Student: The target is a DUF4440 domain-containing protein: MMEYTDLSPSLQAAMEKAENIAIEQLQSLRDFNPFILCGESLDKIERIQSRETDEMFEMAEEIIGEMDDSETTVLTYPDTIMLNDGTFHAIVCQIYNVDEDFGYSFGQIYRIDAGKINFLNKRVFLGEVRNLLVF

The starting binder is a nanobody: EVQLVESGGGLVQAGGSLRLSCAASGFTISSNSMGWYRQAPGKQRVVVASILKSGYAKYPDSVKGRFTISRDNAKNTVYLQMNSLKPEDTAVYYCAKHARPLPYAPFHWGQGTQVTVSS

This is the structural model for those sequences.
Amino acid sequence: MMEYTDLSPSLQAAMEKAENIAIEQLQSLRDFNPFILCGESLDKIERIQSRETDEMFEMAEEIIGEMDDSETTVLTYPDTIMLNDGTFHAIVCQIYNVDEDFGYSFGQIYRIDAGKINFLNKRVFLGEVRNLLVF
Amino acid sequence: EVQLVESGGGLVQAGGSLRLSCAASGFTISSNSMGWYRQAPGKQRVVVASILKSGYAKYPDSVKGRFTISRDNAKNTVYLQMNSLKPEDTAVYYCAKHARPLPYAPFHWGQGTQVTVSS
């Protein structure tokens, strides 16, 4: 099973950048909409205006699939994941790179307790996914 | 029920051409990302062409310039035009409806069509 630290340093940095964008929105708005971190310097954000799961992935697939200026792209969206000790909110990052066979999905988990967001500083590997930059 | 039926495979001499067809039912191909894959004996199934919902097509370097994916939305059919065939292209070719990019999400596959390229 892959761990976050198995990613190259550049992929770790890319995922952390996407997570920080989501964290800022969570702290100010208590929610965030899906987005794609992209561009040659990971300096572009493409926002996805759908919270419906099928539509979000269809839009992300089309946007990322046509990119030619990004070697690394991070699709970031809110979800919930079930672990052995309960259900957690997650900032889900699917990271894609042109030199990888797969995309990788990680969830940085948090909980909301009495209206307060508690970040648990834990990333859970959610699995390999189709590499949307490549195919 | 999603169904994909490939046809058009066969035996062809190196340098020749074949056109594969994938008839889809149970869903609309124009609303989905689709792909062609191949599996040679003893090897993993690998992508050789994909087409986005928009119609944008992508290819690995091994077939770029020789293979072309296309579709006819009115017939709900996806095609793979294979030119300049090489013995290395010998494989079972599969049409796929791509899974959403979720862990463990299943692709939908056809049964495949054999392509054999003789030297």
């Amino acid at each position: 099973m892959m761990e976050y630290t198995d990613l190259s340093p550049s992929l770790q940095a890319a995922m952390e950048k996407a997570e920080n964008i989501a964290i800022e929105q969570l702290q100010s708005l208590r929610d965030f909409n899906p987005f794609i971190l992209c561009g040659e310097s990971l300096d572009k954000i493409e926002r996805i205006q759908s919270r419906e799961t099928d539509e979000m992935f269809e839009m992300a697939e089309e946007i990322i699939g046509e990119m030619d200026d990004s070697e690394t792209t991070v699709l970031t969206y809110p979800d919930t994941i079930m672990l052995n000790d309960g259900t957690f909110h997650a900032i889900v990052c699917q990271i894609y790179n042109v030199d990888e066979d797969f995309g990788y999905s990680f969830g940085q988990i948090y909980r909301i307790d009495a209206g307060k967001i508690n970040f648990l500083n834990k990333r859970v590997f959610l699995g390999e996914v189709r590499n949307l930059l490549v195919f | 029920e999603v169904q994909l039926v490939e046809s058009g495979g066969g035996l062809v001499q190196a340098g020749g051409s074949l056109r594969l067809s994938c008839a889809a039912s149970g869903f609309t191909i124009s609303s989905n990302s689709m792909g062609w894959y191949r599996q040679a004996p003893g090897k993993q199934r690998v992508v050789v062409a994909s087409i986005l919902k928009s119609g944008y097509a992508k290819y690995p370097d091994s077939v770029k310039g020789r293979f072309t994916i296309s579709r006819d939305n009115a017939k709900n059919t996806v095609y793979l035009q294979m030119n300049s065939l090489k013995p290395e292209d010998t494989a079972v070719y599969y049409c796929a409806k791509h899974a959403r990019p979720l862990p463990y999400a299943p692709f939908h596959w056809g049964q495949g069509t054999q392509v054999t390229v003789s030297s």

How does it sit?

Tutor: CDR1 and CDR2 meet an acidic target helix carrying Glu58, Glu61, Glu62 and Glu66, and CDR2 also reaches the target's tail, ending at Phe135. CDR3 covers target Phe57 and the stretch from Leu126 to Arg130. Numbering is sequential along each chain, not an antibody scheme. All structures and binding effects here are computed predictions, not laboratory measurements. Each mutant is compared with the reference, the best design so far.

Student: Binder Ser50 rests on target Phe135, and binder Leu52 on target Glu62 and Gly65. Is binding diminished by Ser50→Met with Leu52→His?

Tutor: Yes, predicted binding is greatly diminished. No reliable complex emerges. Crowding is possible, but neither swap can be singled out.

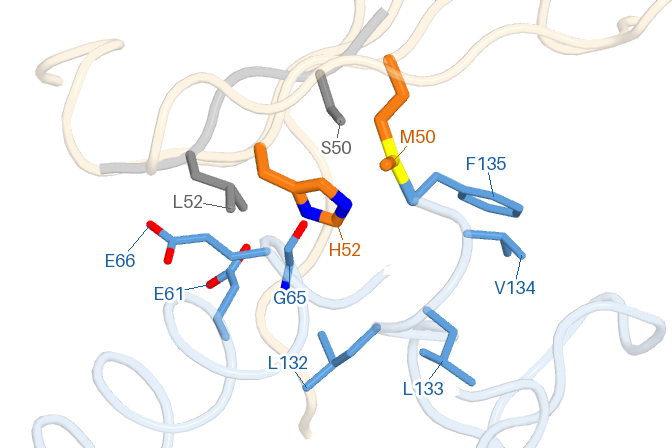
Leu52→His and Ser50→Met near target Glu61, Gly65 and Phe135, with old side chains gray, new ones orange and target residues blue. Each close-up shows one of several predicted models, with close polar atoms joined by dashes; the text follows the consensus of the predictions, so the two can differ.

Student: Binder Lys58 hydrogen-bonds to the backbone of target Gly65, Leu132 and Leu133, and lies against Val134 and Phe135. Is binding enhanced by Lys58→Tyr with Leu52→Lys?

Tutor: No, it is predicted to fall sharply. The binder's placement becomes uncertain, perhaps partly because tyrosine cannot bridge several backbone carbonyls as lysine can.

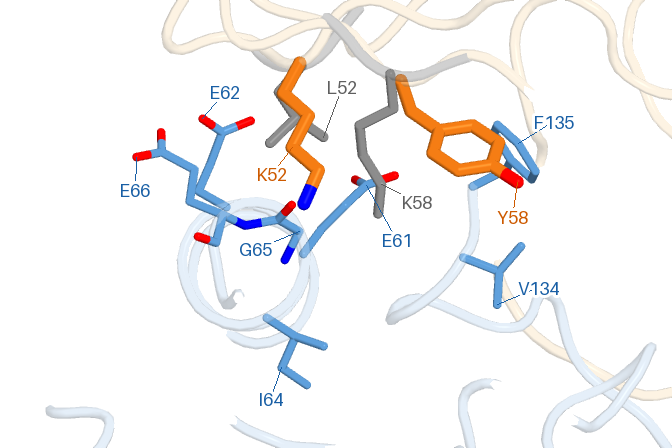
Leu52→Lys and Lys58→Tyr, overlaid on the reference pose, near target Glu62, Gly65 and Phe135.

Student: In CDR3, His98 leans on target Arg130, and Leu102 on target Phe57. Quick check on His98→Leu with Leu102→Gly: gain, loss, or wash?

Tutor: A large predicted loss. There is no dependable arrangement to inspect, and this pair alone cannot show which swap is responsible.

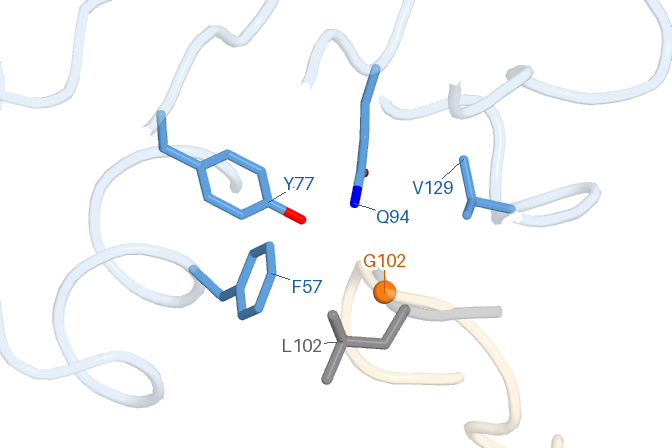
Leu102→Gly beside target Phe57, Tyr77, Gln94 and Val129.

Student: Binder Tyr56 lies against target Glu66. Is binding lower or higher after Tyr56→Phe with His98→Leu?

Tutor: Higher in the prediction, and this mutant becomes the reference. Phe56 still meets target Glu66, and Leu98 target Arg130, so the contacts don't explain the gain. Leucine is evidently acceptable at 98, which casts suspicion on Gly102 in the previous mutant.

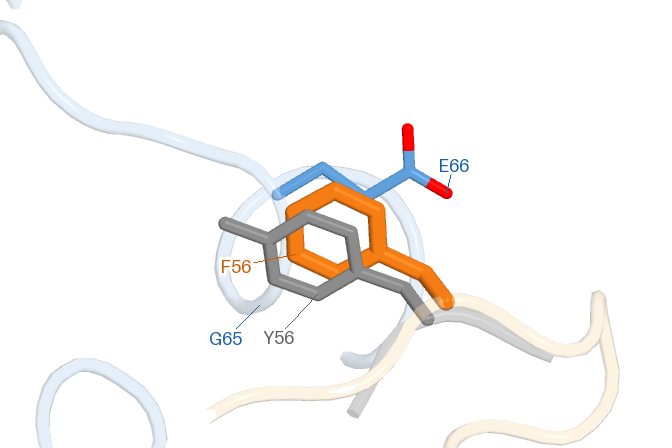
Tyr56→Phe beside target Gly65 and Glu66.

Student: Would Phe56→Lys, replacing that ring against target Glu66, hurt the binder's grip?

Tutor: Yes, the modelled grip weakens drastically, leaving no convincing docking. Lysine beside glutamate sounds attractive, but a flexible charged chain apparently cannot replace the ring's broad surface.

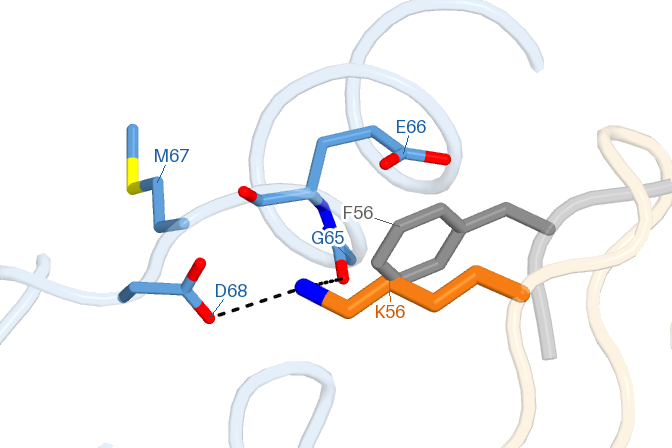
Phe56→Lys near target Gly65, Glu66, Met67 and Asp68.

Student: Binder Ser33, in CDR1, hydrogen-bonds to target Glu61. Does Ser33→Thr, with Phe56→Tyr beside target Glu66, leave binding intact?

Tutor: Yes, and predicted binding improves, so both swaps enter the reference. Thr33 keeps the hydrogen bond and Tyr56 the packing. Threonine's methyl may steady its hydroxyl, though the credit cannot be divided between the swaps.

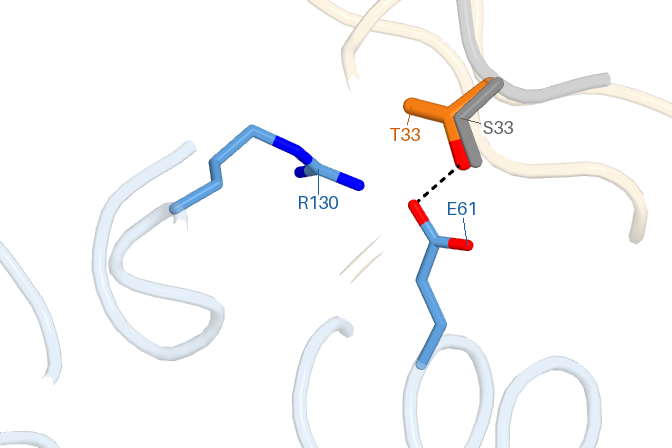
Ser33→Thr with target Glu61 and Arg130.

Student: Binder Lys53 forms a salt bridge with target Glu58 and meets Glu62 through packing and a backbone hydrogen bond. Binder Phe107 rests on target Arg130. Is binding diminished by Lys53→Arg with Phe107→His?

Tutor: Yes, diminished in the model. Arg53 forms salt bridges with both glutamates, and binder Arg100 gains one with target Glu58. However, His107 only grazes target Arg130, and binder Leu52 leaves target Glu62. The lost packing may outweigh the added charge pairs.

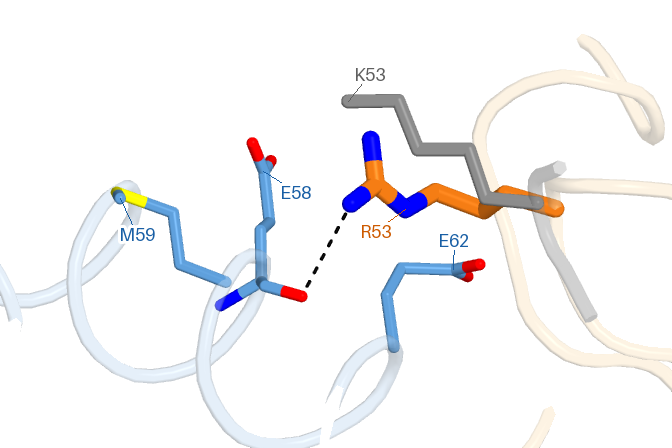
Lys53→Arg beside target Glu58, Met59 and Glu62.

Student: Is binding enhanced by Leu102→Gly alone, removing the side chain that sits on target Phe57?

Tutor: No, computed binding is much diminished. Gly102 scarcely reaches target Phe57, Gln94 and Val129, and binder Pro103 loses target Gly127. Leucine probably both covers this patch and holds the neighbouring loop in place.

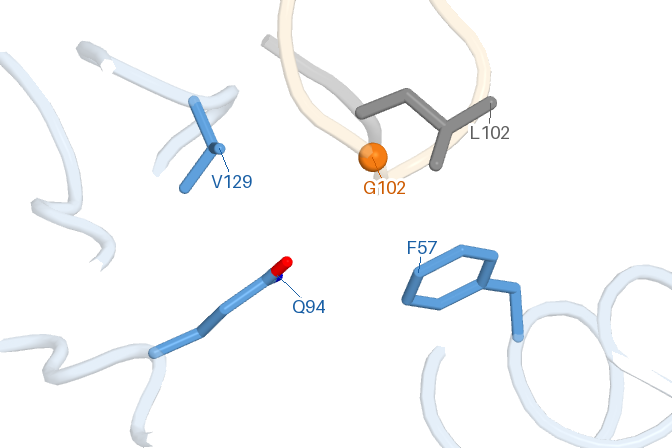
Leu102→Gly with target Phe57, Gln94 and Val129.

Student: Tyr104 in CDR3 only brushes target Leu126 and Glu128. Is Tyr104→Gly a gain, loss, or wash?

Tutor: A predicted gain, carried into the reference. Gly104 makes only faint contact with target Glu128, but binder Pro101 now also presses against target Glu61. Shedding a bulky, little-used ring, or freeing the backbone, may let the loop settle better.

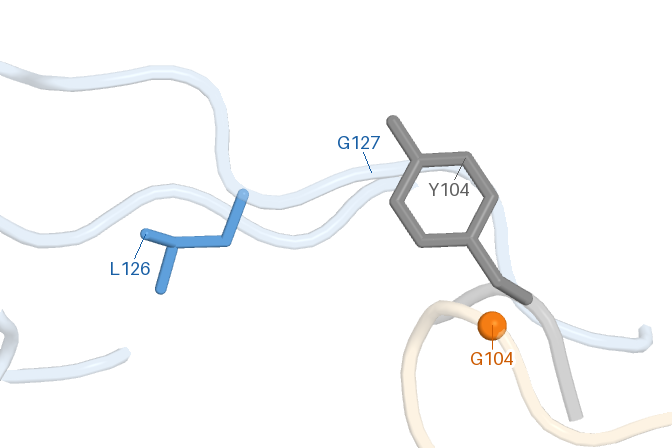
Tyr104→Gly near target Leu126 and Gly127.

Student: Binder Lys58 now bonds to the backbone of target Gly65, Leu133 and Val134 and touches Phe135. Binder Pro103 lies on target Leu126, Gly127 and Val129. Is binding lower or higher after Lys58→Met with Pro103→Val?

Tutor: Far lower, as predicted, with no trustworthy placement. Methionine lacks lysine's hydrogen-bonding tip and valine lacks proline's backbone constraint, so either could matter.

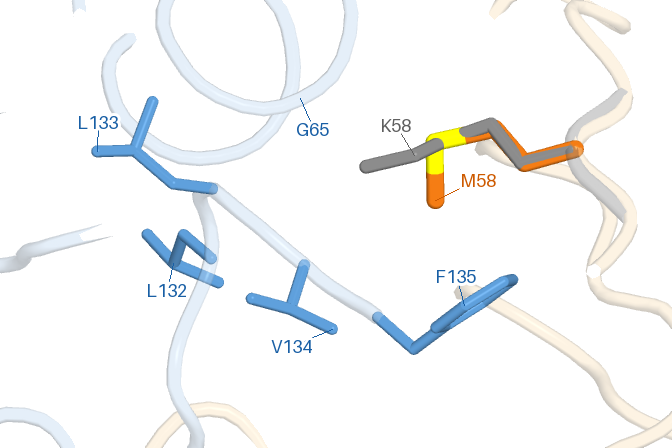
Lys58→Met, overlaid on the reference pose, near target Gly65 and Leu132 through Phe135.

Student: With Gly104 in place, binder Leu102 still sits on target Phe57. Would Leu102→Gly hurt the grip here?

Tutor: Yes, it is expected to weaken it severely. Again only glancing contacts remain, and binder Pro103 loses target Gly127. The need for this side chain seems to persist in the altered loop.

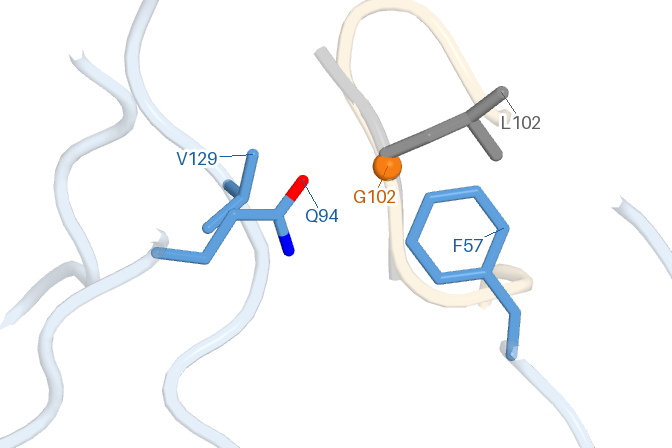
Leu102→Gly next to target Phe57, Gln94 and Val129.

Student: Binder Tyr59 skims target Phe135. Binder Pro101 nestles against target Phe57, Glu61 and Leu132, with a backbone hydrogen bond to Gln94. Does Tyr59→Leu with Pro101→Ile leave binding intact?

Tutor: No, predicted binding is badly impaired, and the complex cannot be placed reliably. Losing the well-embedded proline is the likelier cause, though that swap is not isolated.

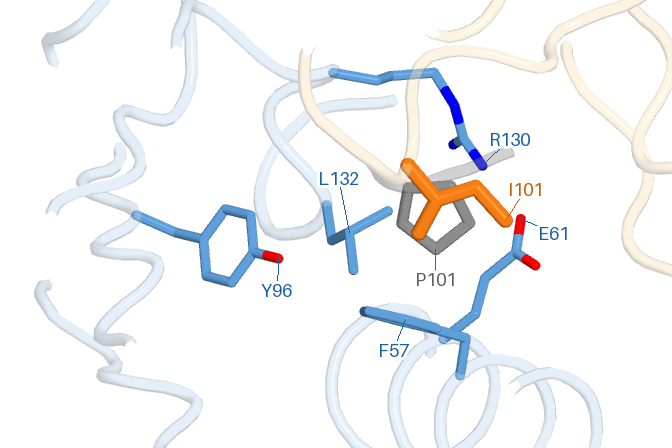
Pro101→Ile among target Phe57, Glu61, Tyr96, Arg130 and Leu132.

Student: Ser54 in CDR2 hydrogen-bonds to target Glu62 and Glu66, with a backbone bond to Glu62 as well. Is binding diminished in the Ser54→Lys mutant?

Tutor: Yes, modelled binding drops. Lys54 keeps the backbone bond and lies along Glu62, but the side-chain bonds vanish. Binder Leu52 also loses a contact with target Glu66, and binder Pro101 one with target Glu61. A small hydroxyl seems to fit these carboxylates better than a long cation.

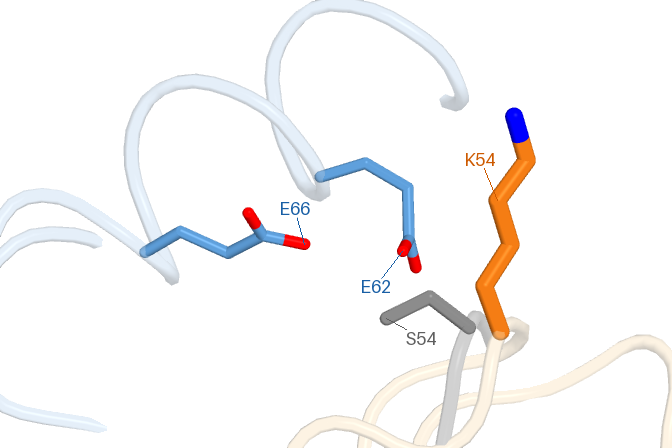
Ser54→Lys beside target Glu62 and Glu66.

Student: Is binding enhanced by Tyr56→Val, replacing the ring on target Glu66?

Tutor: No, the prediction has it diminished. Val56 still touches Glu66, but binder Lys58 loses its bond to the backbone of target Val134. The smaller side chain may support CDR2 less well.

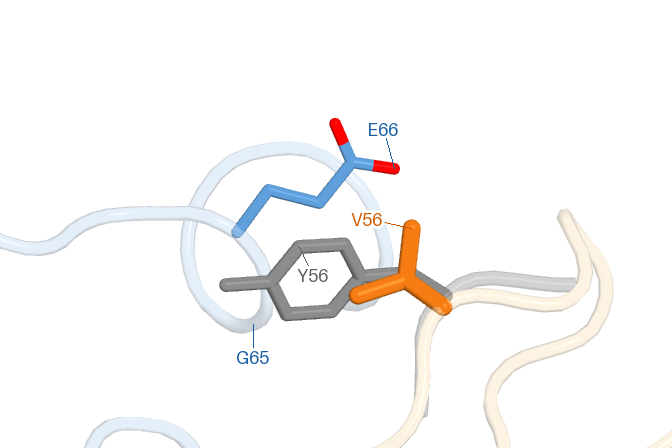
Tyr56→Val near target Gly65 and Glu66.

Student: Ser54→Ala removes the hydroxyl that bonds to target Glu62 and Glu66. Gain, loss, or wash?

Tutor: A computed loss. Ala54 retains only the backbone bond, and binder Leu52 parts from target Glu66. Since both a small and a long replacement fall short, the hydroxyl itself probably matters.

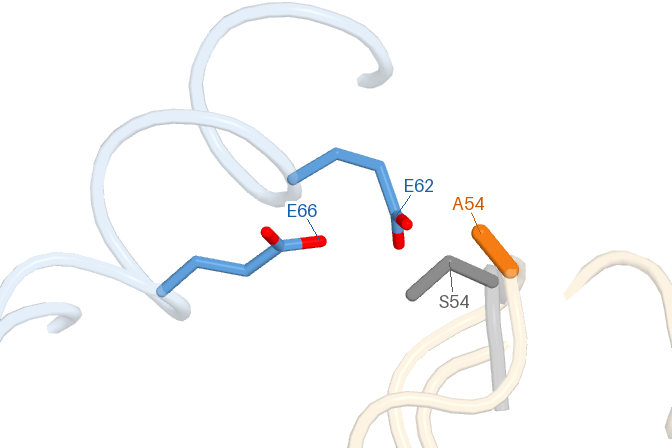
Ser54→Ala with target Glu62 and Glu66.

Student: Binder Ala99 makes a backbone hydrogen bond to target Arg130, and binder Pro103 covers target Leu126, Gly127 and Val129. Is binding lower or higher after Ala99→Asp with Pro103→Leu?

Tutor: Much lower in the model, with no credible bound arrangement. An added negative charge may suit this acidic target poorly, or losing proline may reshape CDR3.

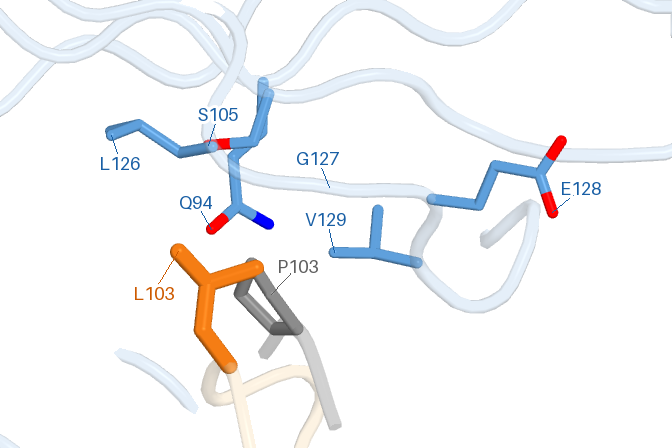
Pro103→Leu near target Gln94, Ser105 and Leu126 through Val129.

Student: Would Tyr56→Asn, putting an amide where the ring meets target Glu66, hurt the grip?

Tutor: Yes, the predicted grip is far weaker. Asn56 trades packing for a hydrogen bond to Glu66, while binder Lys58 loses its bond to target Val134 and binder Pro101 its contact with target Glu61. Together with lysine and valine, this suggests position 56 needs an aromatic face more than a polar partner.

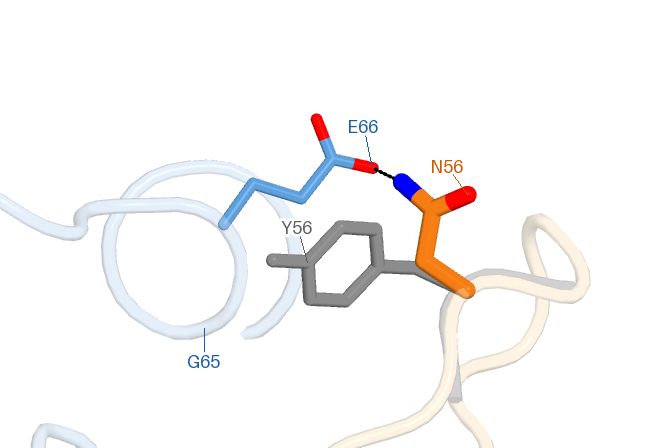
Tyr56→Asn beside target Gly65 and Glu66.

Student: Which design ranks best overall?

Tutor: The one carrying Ser33→Thr, His98→Leu and Tyr104→Gly, with position 56 back at tyrosine. It is predicted to bind far better than the start, through a confidently modelled interface.

Its sequence is: EVQLVESGGGLVQAGGSLRLSCAASGFTISSNTMGWYRQAPGKQRVVVASILKSGYAKYPDSVKGRFTISRDNAKNTVYLQMNSLKPEDTAVYYCAKLARPLPGAPFHWGQGTQVTVSS

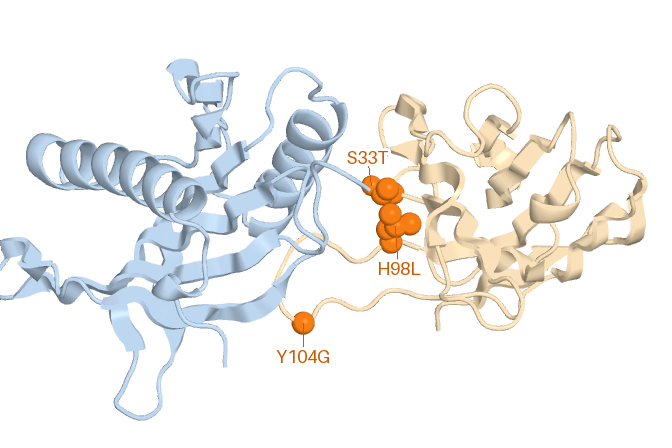
The whole final complex, with the target pale blue, the binder pale orange and side chains that differ from the start as orange spheres.

Student: What does this target want from a binder?

Tutor: Along the acidic helix, the predictions favor small hydroxyls at binder positions 33 and 54 and an aromatic ring at 56. The best design also keeps Leu52 for packing, Lys53 for a salt bridge and Lys58 to link the target's helix and tail, though these are only changed in paired swaps.

In CDR3, they favor Pro101 and Leu102 over target Phe57, Pro103 on the target's strand, and Leu98 and Phe107 against target Arg130, with the clearest evidence for Leu102. Binder Arg100 pairs with target Asp54 and Glu58. Glycine is favored at 104, where tyrosine touches little, but should be avoided at 102. The predictions also argue against adding lysine at 54 or 56 merely because the target is acidic, and against giving up close packing for an extra polar contact.